Substitutions in a minibinder against an L,D-TPase catalytic domain-containing protein

The target is an L,D-TPase catalytic domain-containing protein from Alphaproteobacteria.

Target sequence: MKKIFIFKIFSIFLLNLSFAESNTKYLLINKSNRELKVFLNNGEIKTFSISLGFEPLGKKIKKGDGKTPEGLYYIDKKIKDSSFYLALQISYPNPWDIRRALNLNTHPGGQIMIHGLPNKYYDKNFHNKLNDWTQGCIAVENKEIGFLWKNINVGTPVFIRK

Starting minibinder: MKRGDRILARMESIQDAVQEFFDSTQGESAEVVERPAKLARSSNKLMDSLTAKLLEIANVSEEEFDKMVKEENIAGLRKFFKINAEN

Structure prediction before any mutation:
Amino acid sequence: MKKIFIFKIFSIFLLNLSFAESNTKYLLINKSNRELKVFLNNGEIKTFSISLGFEPLGKKIKKGDGKTPEGLYYIDKKIKDSSFYLALQISYPNPWDIRRALNLNTHPGGQIMIHGLPNKYYDKNFHNKLNDWTQGCIAVENKEIGFLWKNINVGTPVFIRK
Amino acid sequence: MKRGDRILARMESIQDAVQEFFDSTQGESAEVVERPAKLARSSNKLMDSLTAKLLEIANVSEEEFDKMVKEENIAGLRKFFKINAEN
Repeated sequence: MKKIFIFKIFSIFLLNLSFAESNTKYLLINKSNRELKVFLNNGEIKTFSISLGFEPLGKKIKKGDGKTPEGLYYIDKKIKDSSFYLALQISYPNPWDIRRALNLNTHPGGQIMIHGLPNKYYDKNFHNKLNDWTQGCIAVENKEIGFLWKNINVGTPVFIRK
Repeated sequence: MKRGDRILARMESIQDAVQEFFDSTQGESAEVVERPAKLARSSNKLMDSLTAKLLEIANVSEEEFDKMVKEENIAGLRKFFKINAEN
């Protein structure tokens, strides 16, 4: 049996090393006021307006519910070739998310990202600030995900608060 | 209480403690930056270690577990978490 154990252990070790090398200490997502706060190593704090999943009340419980997760996560992947310009993958689902969904006889979903705007719908009237339009991801403007891309490494913590 | 259940209970306690800490976060000062960052990093590291322990107890590789999640193998995941389907 081939083991991808090296990738998971490598991610765990990179989590520790990435914290030492990242320009960002952690991300805080406040769902209630649609804000993403970037806490930089130099003490500077940046605030971006965000859009949530189209069912913004409550944490994500199951695949297809249109909700954005809540709790402690980290960035586990950087995606350059995204349909939404750039994306940073959040470590959803964790084992607790999975167990909760299974207790409801369903799957927790996955592939929750912080990402930019749709590549096919570059329209200034398509403002992620005004509507919660995702399937559960966190959307920011393309300039803002570009900033995050440059300042975040895999392992950077993300706390998502109601 | 089985070893797997104790690990899951510890994971819940960590999540609850982190939630309580961040719910009490007040300002945007430099002090607010360092303490939350240290808590988040150590908590994620501990959660990853506990996850590895669950996999070891269940004799399931990370590859097998990731595959169950990605392929939506609900039956396999329920067996891993020992969740009854009586509801």

All structures and outcomes described here are computed predictions, and none comes from an experiment.

Design 1. The binder substitutions Q19E and R35Q together score below the starting design. In helix 1, Q19 only grazes target F159, whereas E19 forms a salt bridge with target K59. Position 35, in helix 2, has no lasting target contact with either side chain. Elsewhere, binder E28 gains contacts, but F22 loses its packing against target Y26 and L77 against target I98. The lost hydrophobic packing may outweigh the gains, though neither substitution can be blamed individually. The starting design is kept.

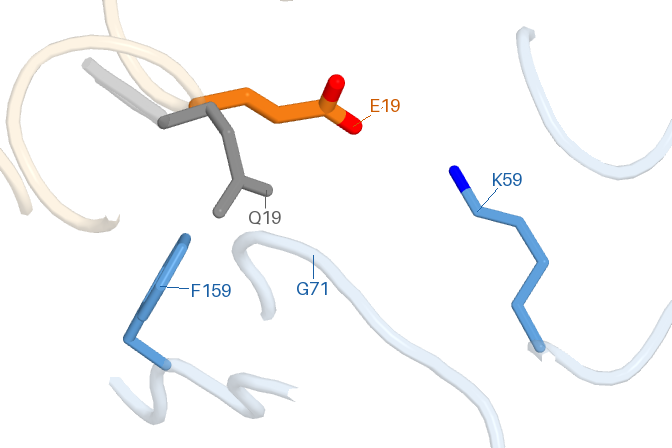
Q19E with target K59, G71 and F159; in the close-ups, the old side chain is gray, the new one orange and the target's residues blue. Only one of the repeated predictions is pictured each time, with dashes for its possible hydrogen bonds; the text goes by what most predictions agree on, which may be fewer bonds.

Design 2. With D48I and N84L, the binder is predicted to bind better than the start. In helix 2, D48 hardly reaches target Y74, while I48 packs against it, as suits a nonpolar side chain beside an aromatic ring. Position 84, in helix 4, makes no persistent contact before or after. Binder F22, V69 and I74 also gain packing against target L28, P93 and H107, respectively. The credit belongs to the pair, and both substitutions are carried forward.

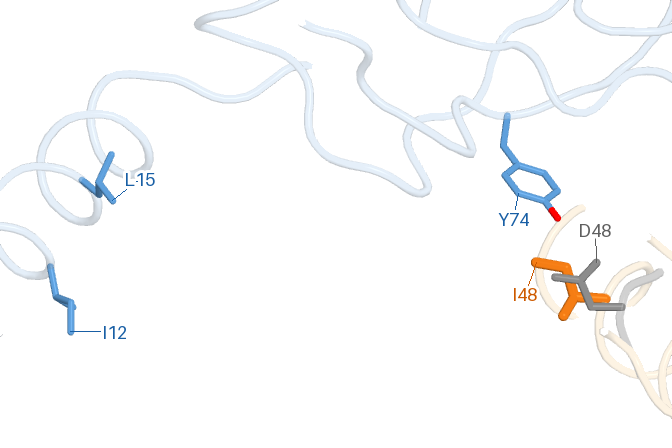
D48I with target I12, L15 and Y74.

Design 3. N44M, in helix 2, scores level with the best design so far. N44 lies against target L72 and Y74 and hydrogen-bonds to the backbone of target Y73. Methionine gives up that bond and the L72 contact, keeps Y74, and reaches target G155 and P157. The new packing plausibly makes up for what is lost, but brings no net advantage, and N44 stays.

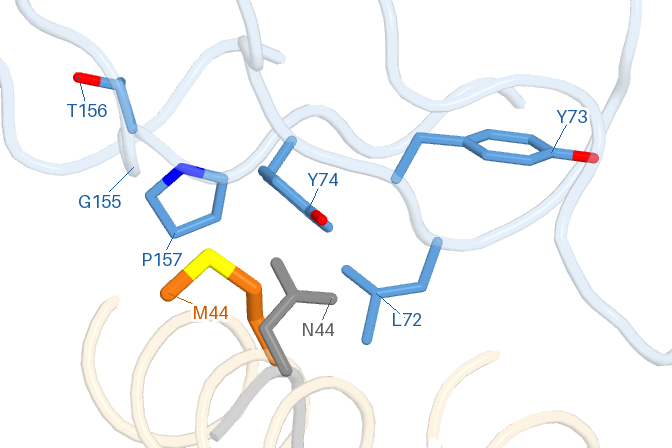
N44M with target L72, Y73, Y74, G155, T156 and P157.

Design 4. Q15Y, in helix 1, is predicted to bind far worse. Q15 rests against target W96. Tyrosine keeps that contact, packs against target L72, and hydrogen-bonds to the L72 backbone and to target N94. These added contacts do not explain the large drop. The rigid ring may be costly to accommodate where a flexible glutamine fits easily. Q15 is retained.

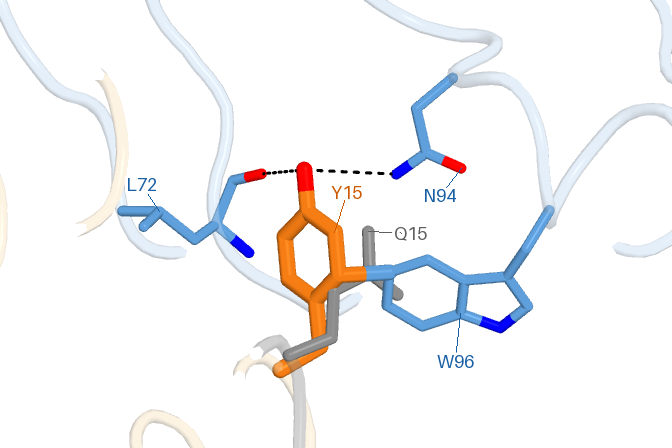
Q15Y with target L72, N94 and W96.

Design 5. S43E, in helix 2, is expected to hurt greatly. Both serine and glutamate only brush target L72, and nearby the packing against target P157 passes from binder A40 to N44. One possible cause is that a larger, charged side chain beside a leucine sheds water without finding a partner for its charge. The binder keeps S43.

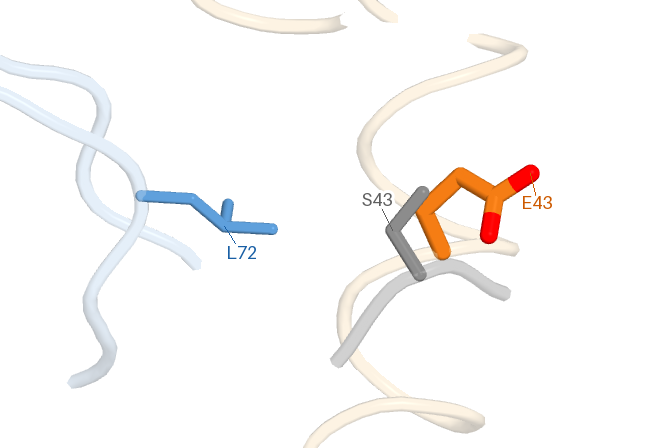
S43E with target L72.

Design 6. Q19E, now on its own, scores above the best design so far. Q19 makes only glancing contact with target F159 and R161, whereas E19 packs against F159, presumably through the nonpolar stem of its side chain. The salt bridge to target K59 seen in design 1 does not appear. The contrast casts suspicion on R35Q in that design, although the two backgrounds also differ at positions 48 and 84. Q19E is carried forward.

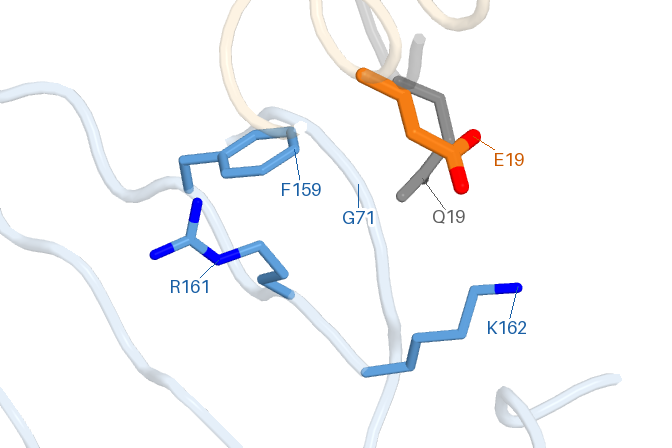
Q19E with target G71, F159, R161 and K162.

Design 7. E34W and R78M together score far below the best design so far. E34, in helix 2, forms a salt bridge with target K25. R78, in helix 4, lies against target L102 and hydrogen-bonds to its backbone and to target N105. The altered binder cannot be placed reliably on the target, so its contacts are unknown. Losing polar anchors in two separate regions is a reasonable explanation, but their shares cannot be separated. Both substitutions are dropped.

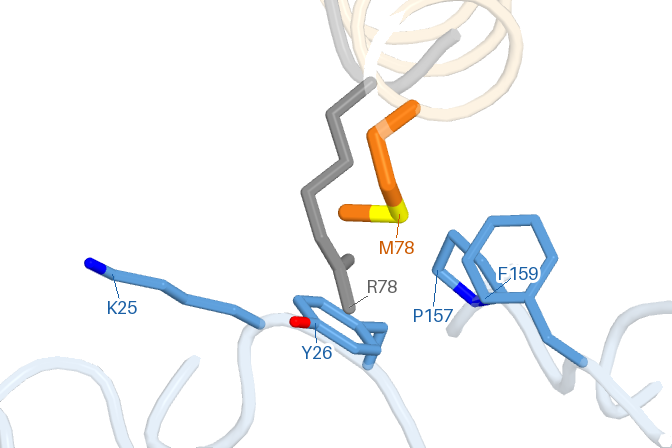
R78M, with the old binder laid onto the new pose and target K25, Y26, P157 and F159 drawn.

Design 8. I48D, which restores the starting residue, is predicted to bind about as well as the best design so far. I48 packs against target F19 and Y74, while D48 instead hydrogen-bonds to Y74. Tyrosine offers both a ring and a hydroxyl, and either kind of contact seems to serve. This cautions against crediting the gain in design 2 to isoleucine alone. I48 remains.

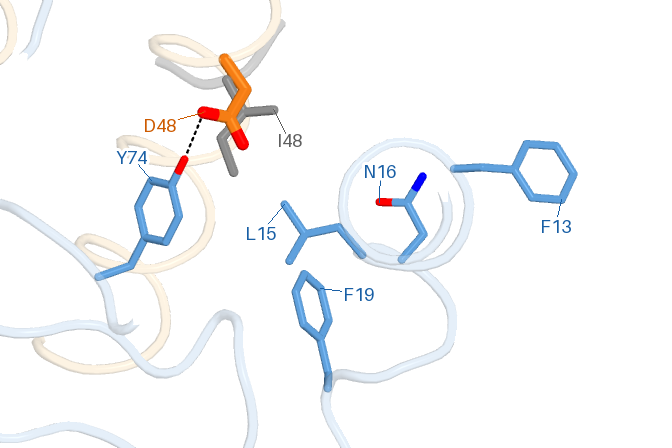
I48D with target F13, L15, N16, F19 and Y74.

Design 9. I48E is expected neither to help nor to hurt. Glutamate only skims target F19 and Y74, the two rings against which isoleucine packs. Since isoleucine, aspartate and glutamate all fare alike in this background, position 48 appears to contribute little that depends on its side chain. I48 is again kept.

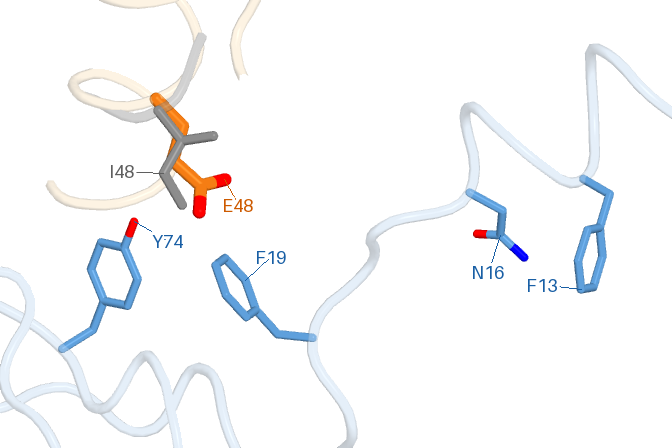
I48E with target F13, N16, F19 and Y74.

Design 10. P36R, in helix 2, is predicted to bind better. Both residues pack against target Y26, and arginine also brings its positive charge close to target R161, normally an unfavorable arrangement. However, binder D23 gains a salt bridge with R161, and binder E28 gains packing against target F39 and I45. Binder F22 loses its backbone hydrogen bond to R161, and binder Q26 its packing there. Removing proline may relax the helix and let neighboring contacts settle more favorably. P36R is carried forward.

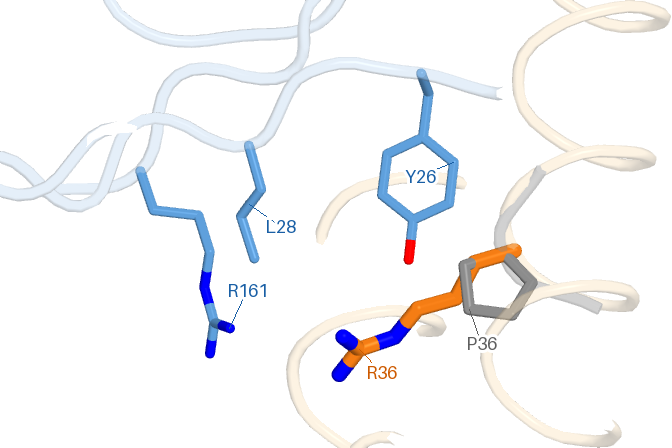
P36R with target Y26, L28 and R161.

Design 11. V18L and V69T together are expected to hurt severely. In helix 1, V18 touches target L72 and F159, but the longer leucine keeps only L72. In helix 3, V69 packs against target P93 and makes a backbone hydrogen bond to target H107, whereas the more polar threonine merely grazes target P93, I98 and H107. Binder Q15 and M47 also lose packing against target L72 and N94, respectively. Both sites appear to loosen, so either substitution could be responsible, and both valines stay.

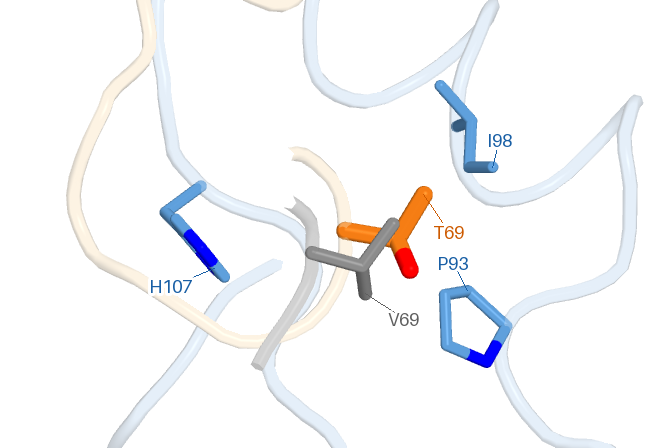
V69T with target P93, I98 and H107.

Design 12. R36F scores about the same as the best design so far. Phenylalanine keeps the contact with target Y26, adds target F159 and removes the like-charge approach to target R161. Binder E19 gains a salt bridge with R161, while binder F22 trades packing against Y26 for R161. That such different side chains perform alike suggests that the gain in design 10 owes more to removing proline than to adding a charge. R36 is retained.

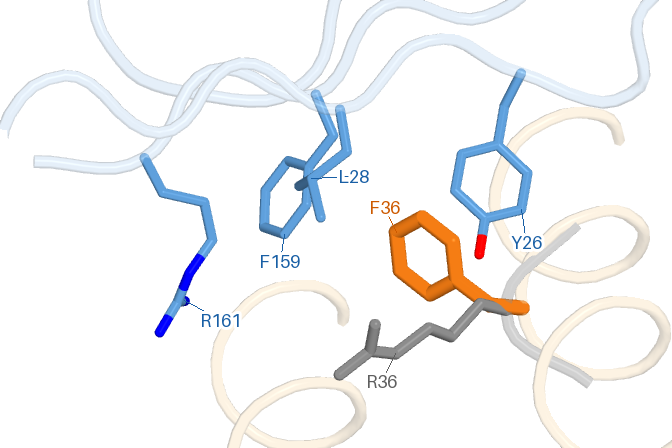
R36F with target Y26, L28, F159 and R161.

Design 13. D5Y, in helix 1, leaves predicted binding essentially unchanged. D5 forms a salt bridge with target R99, and tyrosine packs against the same arginine instead. Binder F81 meanwhile loses its contact with target P95. Arginine can partner either a carboxylate or an aromatic ring, and the overall exchange appears even. D5 stays.

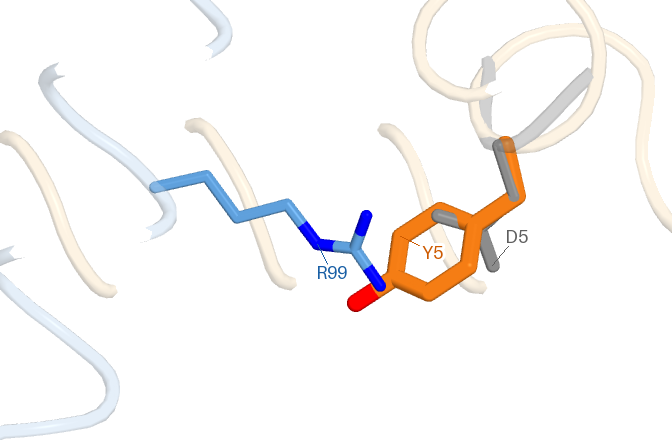
D5Y with target R99.

Design 14. E62S, in helix 3, scores on a par with the best design so far. Neither glutamate nor serine maintains a contact with the target, which probably explains why the change in size and charge matters so little. The substitution is not adopted.

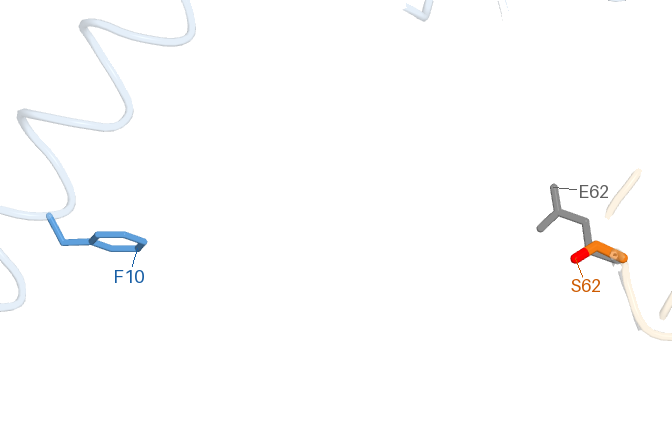
E62S with target F10.

Design 15. With F22Y and A40I, the binder is predicted to bind neither better nor worse. In helix 1, F22 packs against target Y26, L28 and F159. Tyrosine keeps the latter two, hydrogen-bonds to Y26 and reaches target R161. In helix 2, A40 touches target P157, and isoleucine extends this to Y26 and F159. Binder E19 and N44 gain contacts, but binder V18, E28 and V33 lose packing against target L72, F39 and Y26, respectively. The extra bulk seems to redistribute contacts without improving the fit, and neither substitution is kept.

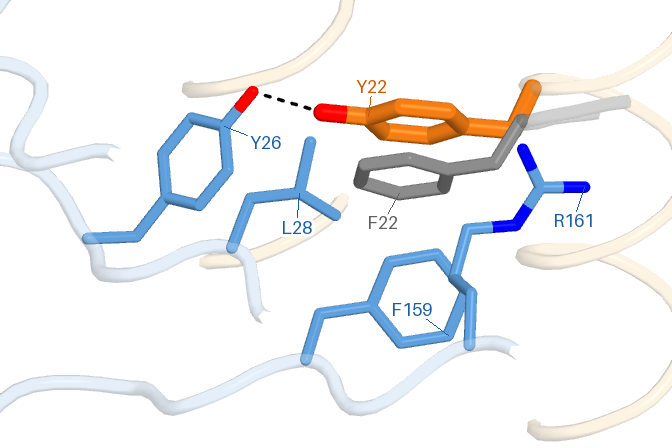
F22Y with target Y26, L28, F159 and R161.

Design 16. E28H and V33I together are expected to make little difference. Binder E28, in a loop, lies against target K37, F39 and I45 and forms a salt bridge with K37. Histidine preserves the packing without the bridge. In helix 2, V33 touches target Y26 and F39, while isoleucine touches target K25, F39 and I45. The salt bridge may be dispensable, or the new packing may offset its loss. E28 and V33 remain.

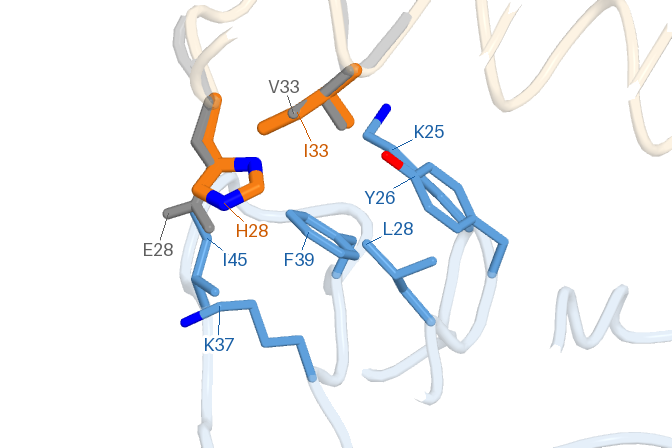
E28H and V33I with target K25, Y26, L28, K37, F39 and I45.

Design 17. E72D, in the binder loop between helices 3 and 4, scores level with the best design so far. Both acids pack against target K63 and H107 and form a salt bridge with K63. The shorter aspartate adds a hydrogen bond to H107 without evident benefit, suggesting that either length places the charge adequately. E72 is kept.

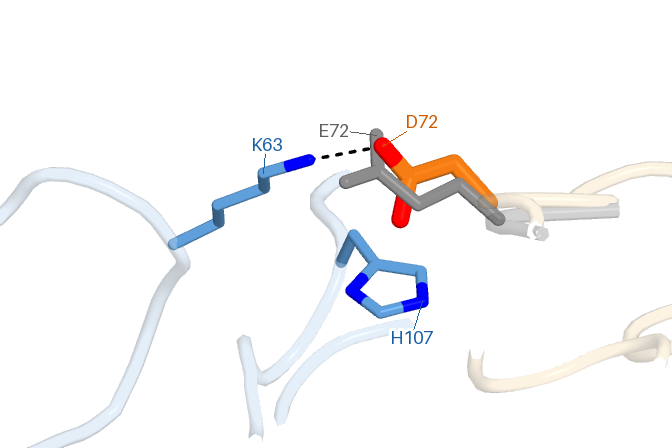
E72D with target K63 and H107.

The best design overall is design 10, which carries Q19E, P36R, D48I and N84L. It is predicted to bind far better than the starting minibinder, and its interface is modelled with confidence.

Final sequence: MKRGDRILARMESIQDAVEEFFDSTQGESAEVVERRAKLARSSNKLMISLTAKLLEIANVSEEEFDKMVKEENIAGLRKFFKILAEN

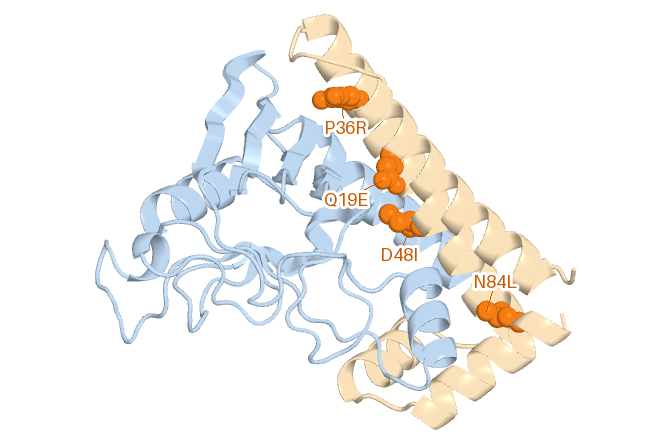
The whole final complex, with the target pale blue, the binder pale orange and the side chains that differ from the start shown as orange spheres.

The predictions favor a binder that covers two largely nonpolar regions of the target. On the strand surface formed by target Y26, L28, F39, L72, Y74, P157 and F159, binder V18, F22, V33, A37 and A40 supply hydrophobic packing, joined by E19, R36 and N44. Along the target helix bearing P95, W96, I98, R99 and L102, binder L8, M11, F65, I74, L77 and F81 supply mostly large nonpolar side chains, although these positions are not varied here. Charged binder residues complete the interface: D5 pairs with target R99, D23 with R161, E28 with K37, E34 with K25 and E72 with K63, while R78 hydrogen-bonds to target L102 and N105.

Within the binder, the predictions prefer glutamate to glutamine at position 19, at least with R35 in place, and arginine or phenylalanine to proline at 36. They tolerate the alternatives tried at 5, 44, 48, 62 and 72, and the paired changes at 22 and 40 and at 28 and 33. They strongly disfavor tyrosine in place of the slimmer Q15 and glutamate in place of the small S43. They also argue against replacing E34 and R78 together with nonpolar residues, and against combining leucine at 18 with threonine at 69, where two compact valines are modelled to fit far better.